A protein surface that mixes hydrocarbon with charge poses a double problem: a partner must cover the oily patches while leaving the charged groups either paired or in water. The target here, a tetratricopeptide repeat group 5 domain-containing protein from Enterobacterales, presented such a surface, built almost entirely from helices.

The target sequence was: MLETIENLSAQGRYEEALQSALGALASSPQNPQLLYNVASLYDCLGLEQQAIPFYQAAINHQLSGQDLRDAYLGLGSTYRALGRYQESLETFDTGLRLFPNASEIRMFRAMTLYNLGHAKEAVAQLLMLLMNSNSSEEIIRYKKAITFYSDDLDRIE

The starting design, a 63-residue minibinder of two helices joined by a glycine-rich loop, was: MSEEEEIREDIIEFIEDAIEALEEFLEKAEETGGGGIPPHKIALARRFLDFLEELLEELEEES

This is the structural model for those sequences.
Amino acid sequence: MLETIENLSAQGRYEEALQSALGALASSPQNPQLLYNVASLYDCLGLEQQAIPFYQAAINHQLSGQDLRDAYLGLGSTYRALGRYQESLETFDTGLRLFPNASEIRMFRAMTLYNLGHAKEAVAQLLMLLMNSNSSEEIIRYKKAITFYSDDLDRIE
Amino acid sequence: MSEEEEIREDIIEFIEDAIEALEEFLEKAEETGGGGIPPHKIALARRFLDFLEELLEELEEES
Repeated sequence: MLETIENLSAQGRYEEALQSALGALASSPQNPQLLYNVASLYDCLGLEQQAIPFYQAAINHQLSGQDLRDAYLGLGSTYRALGRYQESLETFDTGLRLFPNASEIRMFRAMTLYNLGHAKEAVAQLLMLLMNSNSSEEIIRYKKAITFYSDDLDRIE
Repeated sequence: MSEEEEIREDIIEFIEDAIEALEEFLEKAEETGGGGIPPHKIALARRFLDFLEELLEELEEES
């Protein structure tokens, strides 16, 4: 059942994968893995409003581990896509309490912060997150940018 | 060129590089019918690309 859904998704047949997942869910309506798969397929197909209750149900029915981490990321990102920024931020914050090292959640949270008008904080956090094990010269360049955007705009002239 | 302008240009270049990498990722995924990539990651990549393009536009539109 999950294997069939995964195979269809791997082929890019997302509508067929969604119908298969919905069919499987009818037989196991509280299965958190199936609920998550339905949510992510609705999300991928651009049906964000439909995805939300399935993400919520997956979380409420004891989704765990990496799938739970992915569900908080997906739900928060879906809220953001719908312009529901405060709900997005709260979702990401909950995910980060459970998964403090989830850099991907922190990255998308910064995007929501940008939408909420916290542009300097958002850009600073994004640049820090996009920095990686680059050369020391690249790291120094990005550290300057992060410092500049972390300060207030009262450095004029 | 001021230090502020140099920093802004460095950020713009970094974002342009990230956009290009993300476009290549998405193009490959579409060519392979998803390429074994979970559907939620496709949605996330599209949203991140859209955000970076908006951010780049804002940075280039200073007045």

All structures and changes in binding described here were predicted, and none was measured. Each trial was compared with the parent, the best design up to that point.

Introducing F51->L into the binder sharply decreased its predicted affinity. In the parent, this second-helix phenylalanine lay against target M111, Y114 and L126. The variant could not be placed reliably on the target, suggesting that leucine was too small, or the wrong shape, to replace the ring.

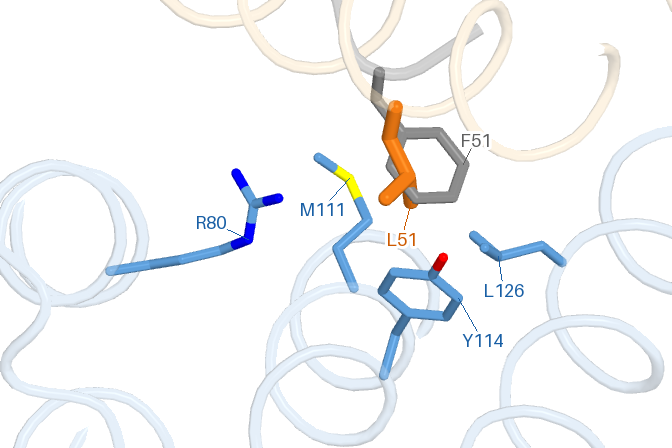
F51->L near target M111, Y114 and L126, with the old side chain gray, the new one orange and target residues blue. Here and below, any dashes link polar atoms that lie close in one sampled model; the text follows the consensus of the predictions, so the two can differ.

R8->M + L59->I was, by prediction, a non-event for binding. Neither position, one on each helix, held a lasting contact before or after, which probably explained the tolerance. Binder I11 lost touch with target L127 at no evident cost, and the parent stayed.

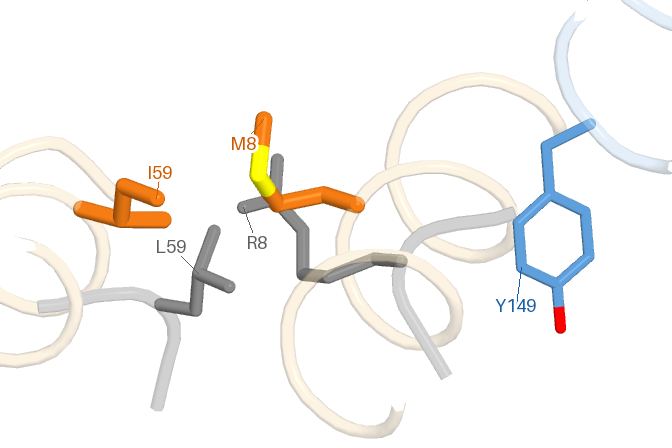
R8->M + L59->I, shown with target Y149.

Swapping in A43->G + L59->K left a weaker predicted binder. Glycine gave up the second-helix alanine's contact with target D43, while lysine only grazed target Y149. Binder R47 also stopped packing against target S77 and A81. Glycine may have loosened the helix, but the two mutations were not tested separately.

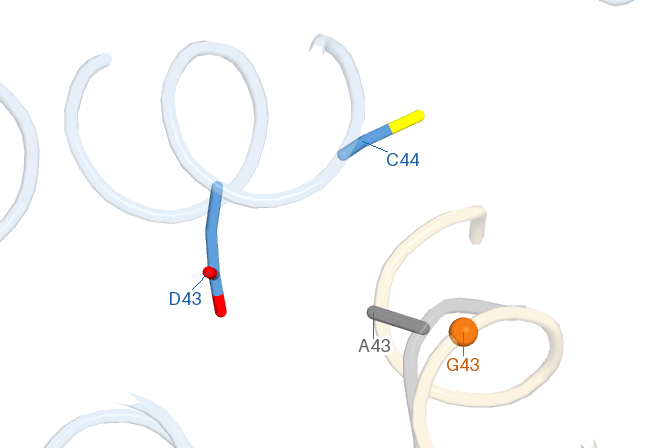
A43->G beside target D43 and C44.

The predicted outcome of G35->A + L55->Q was a large loss. Loop residue G35 had just brushed target A10, and L55 on the second helix had rested on target Y114; the variant had no dependable bound structure. Either a restricted loop or a polar amide in place of hydrocarbon could have been responsible.

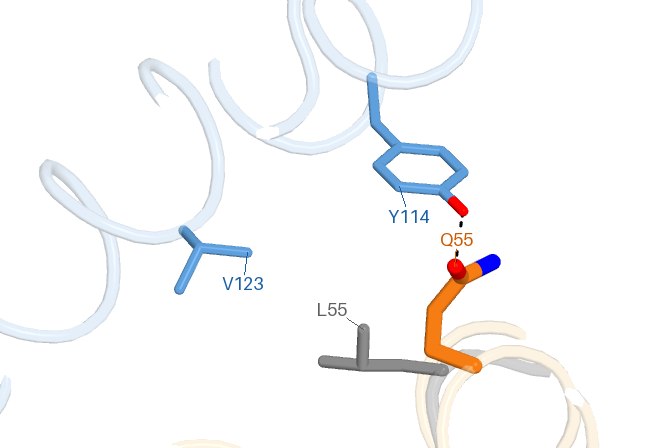
L55->Q beside target Y114 and V123.

Under I11->V + G34->P, modelled binding was better, and this design became the parent. On the first helix, valine kept the contact with target L127 but no longer reached Y149. In the loop, where glycine had merely skimmed target Y14, proline settled against target A10 and G12, and binder G35 gained a backbone hydrogen bond to A10. Proline may have stiffened the loop in a useful shape, although the gain belonged to the pair.

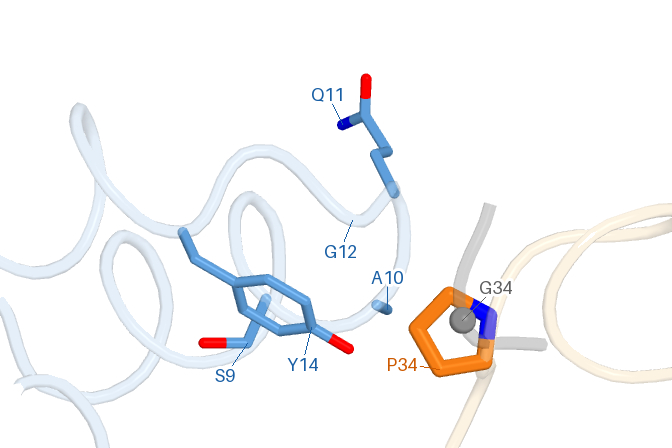
G34->P among target S9, A10, Q11, G12 and Y14.

The binder was next changed by R47->F. What followed was a severe predicted impairment, with no trustworthy placement on the target. From the second helix, the arginine had formed salt bridges with target D43 and E48, hydrogen-bonded to S77 and touched A81. A phenyl ring offers neither charge nor hydrogen-bond donors, and presumably left those acids without a partner.

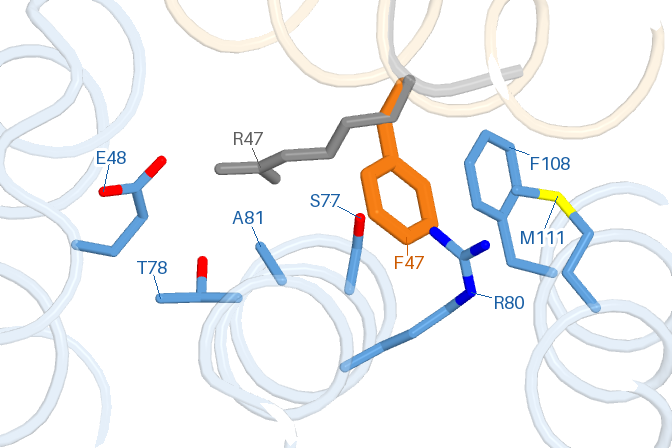
R47->F laid onto the parent's pose, near target E48, S77, R80 and A81.

Introducing L44->W left the predicted affinity essentially unchanged, and the parent was kept. This second-helix leucine had lain against target L73 and F108. Tryptophan retained L73, traded F108 for D70 and G74, and hydrogen-bonded to target D43. Contacts slipped elsewhere, including binder P34 with target G12, perhaps offsetting the new ones.

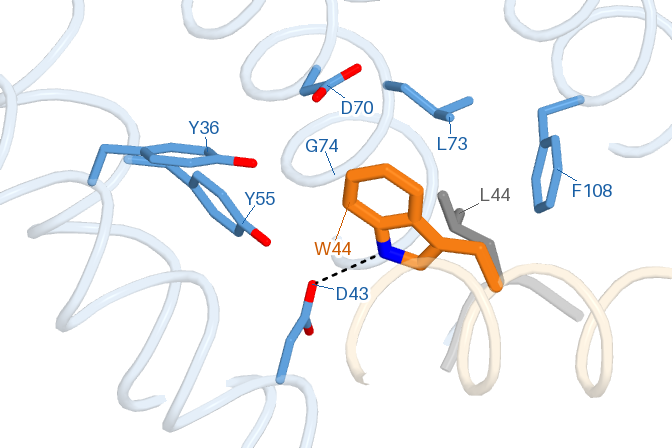
L44->W among target D43, D70, L73, G74 and F108.

L44->F likewise counted as neither gain nor loss for computed binding and was not adopted. Phenylalanine kept both of the leucine's partners and added target G74, but binder P34 came away from target A10 and G12. The position seemed to have room for a ring without rewarding one.

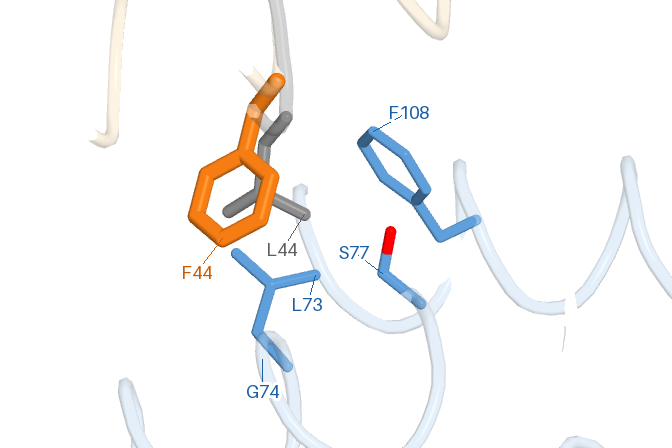
L44->F beside target L73, G74, S77 and F108.

Swapping in F51->L + L59->I left a far weaker predicted binder, with no reliable bound structure. L59 had only fringed target Y149, whereas F51 had covered target M111, Y114 and L126. Since F51->L alone had been similarly damaging and L59->I had been tolerated earlier, the missing ring was the likely cause.

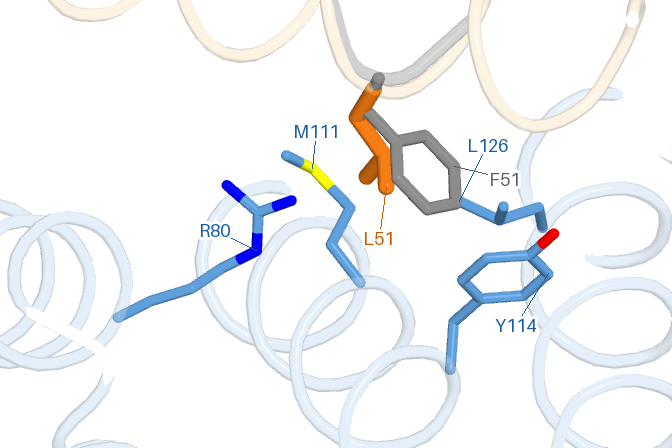
F51->L laid onto the parent's pose, near target M111, Y114 and L126.

The predicted outcome of E13->A was no real change, so the parent stood. Alanine removed a salt bridge from the first helix to target R141 and made no lasting contact of its own. Binder D10 also paired with that arginine, which may have made the glutamate dispensable.

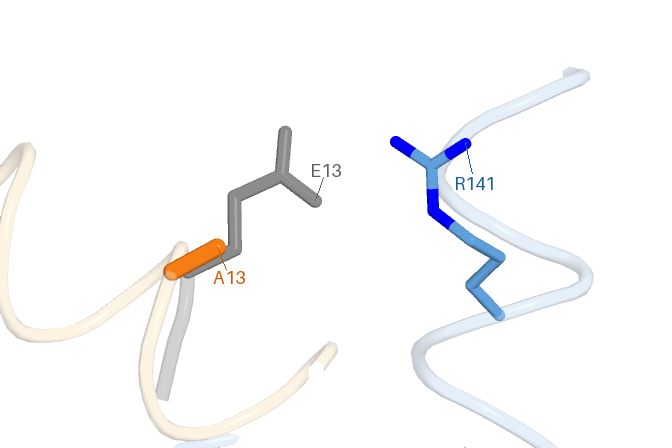
E13->A beside target R141.

Under D10->E + F14->L, modelled binding was about the same, and neither first-helix mutation was kept. The longer acid preserved the salt bridge to target R141. Leucine held on to target Y142 but lost the phenylalanine's contacts with L127 and R141, so a smaller nonpolar group appeared sufficient here.

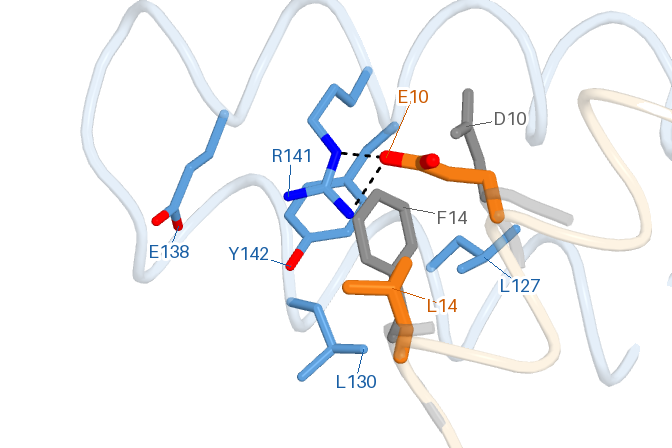
D10->E + F14->L near target L127, R141 and Y142.

The parent was then changed by E3->D, with no net effect predicted, and the mutation was dropped. Near the start of the first helix, glutamate had scarcely reached target K144, and the shorter aspartate made no persistent contact. There was apparently little to lose.

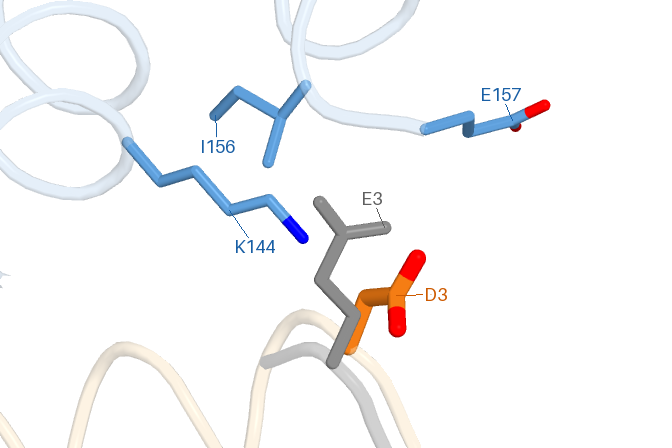
E3->D near target K144, I156 and E157.

Introducing F14->E decreased the predicted affinity. The ring had lain against target L127, R141 and Y142, whereas glutamate only glanced off Y142, and the salt bridge from binder E13 to R141 disappeared. Given the tolerance for leucine, the likely problem was a charge where nonpolar cover was needed, even with an arginine nearby.

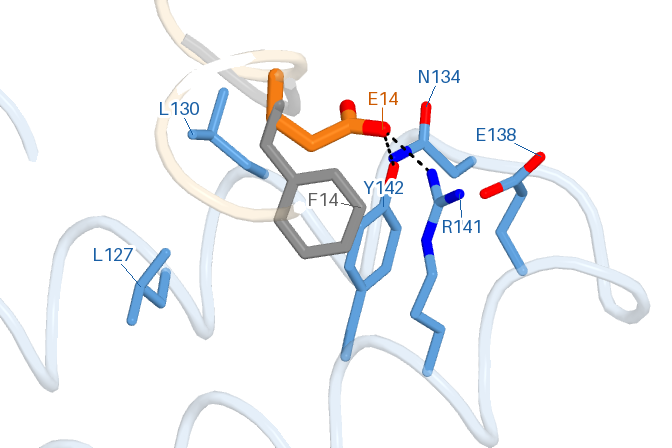
F14->E near target L127, E138, R141 and Y142.

L44->I + L55->Y amounted to a large loss for computed binding. Isoleucine still met target L73 and F108, and tyrosine kept target Y114 while adding V123, so the contacts did not explain the result. Branching close to the backbone at 44 or extra bulk at 55 might have strained the fit, but neither was isolated.

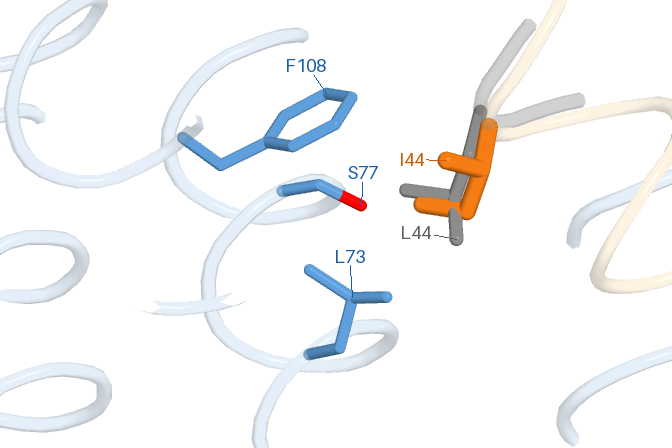
L44->I beside target L73, S77 and F108.

Swapping in H40->L left a stronger predicted binder, which became the parent. Early in the second helix, histidine had hydrogen-bonded to target Y36 and touched S40 and D70. Leucine surrendered that bond and lay against target D70 and G74. Nearby, binder I42 gained packing against target C44, and binder R46 a hydrogen bond to its backbone. Leucine, which favors helices and is easier to strip of water, may have seated this end of the helix better.

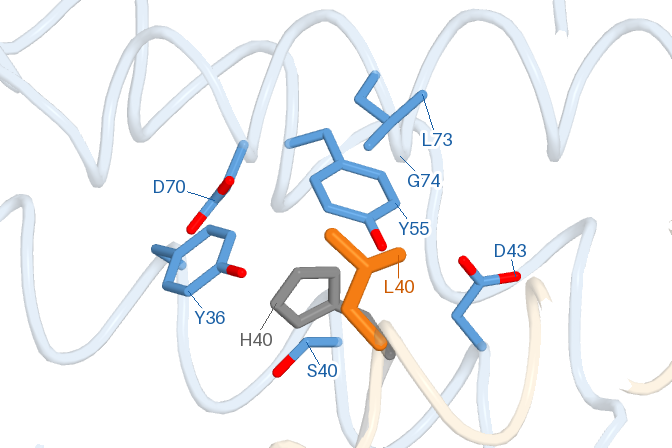
H40->L among target Y36, S40, D70 and G74.

The predicted outcome of V11->I + E62->Q was a loss. The restored isoleucine met target A145 and Y149 instead of L127, while binder F14 lost target R141 and binder P34 lost target A10. Position 62, near the binder's end, had no lasting contact in either form. That pointed to the extra methyl group at 11 shifting the fit, without proving it.

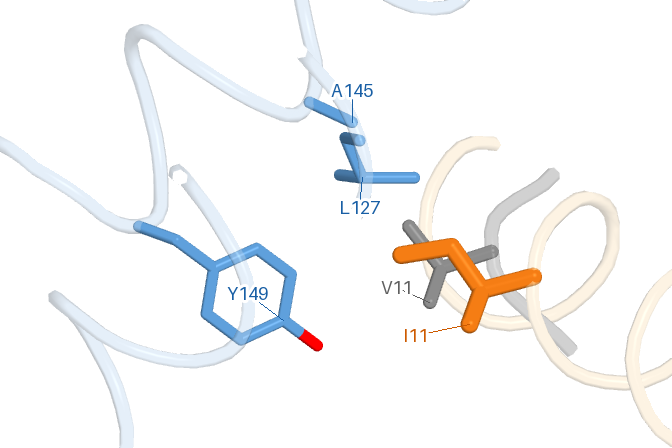
V11->I beside target L127, A145 and Y149.

Under F14->I, modelled binding was roughly unaffected, and the parent remained. Isoleucine kept target L127 and Y142 but not R141, and binder E3 and I7 lost touch with target K144. As with leucine, an aliphatic side chain seemed an adequate substitute for the ring.

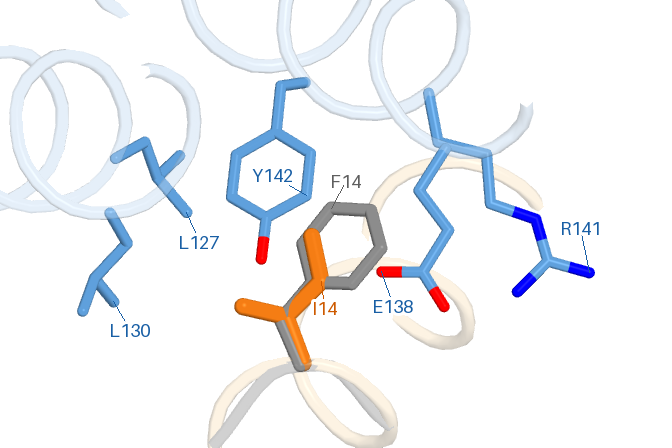
F14->I near target L127, R141 and Y142.

The best design overall carried I11->V + G34->P + H40->L. It was predicted to bind far better than the starting design, with a confidently modelled interface.

Its sequence was: MSEEEEIREDVIEFIEDAIEALEEFLEKAEETGPGGIPPLKIALARRFLDFLEELLEELEEES

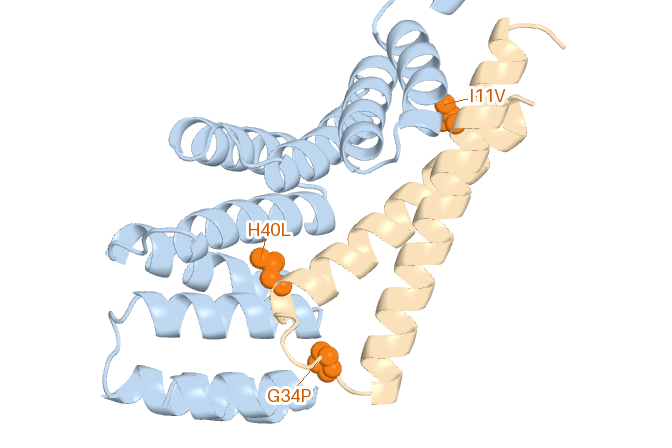
The final complex, with the target pale blue, the binder pale orange and side chains that differ from the start as orange spheres.

The predictions favored a binder anchored by its second helix, with R47 supplying positive charge to target D43 and E48, and F51 laying an aromatic ring on target M111, Y114 and L126. Around them, binder F48 and L55 extended the nonpolar face, although F48 was never varied. Leucine was preferred to histidine at binder position 40, and position 44 accepted leucine or an aromatic ring. On the first helix, position 14 needed a nonpolar group against target Y142, and an acid at 10 paired with target R141, while E3 and E13 mattered little. Valine at 11 and proline at 34 were favored together, with the loop against target A10 and G12.

The changes to avoid, by the same predictions, were phenylalanine in place of binder R47, leucine in place of F51, and an acid at 14. Glycine at 43, alanine at 35, isoleucine at 44 and glutamine or tyrosine at 55 also deserved caution, though each lost ground only alongside another mutation.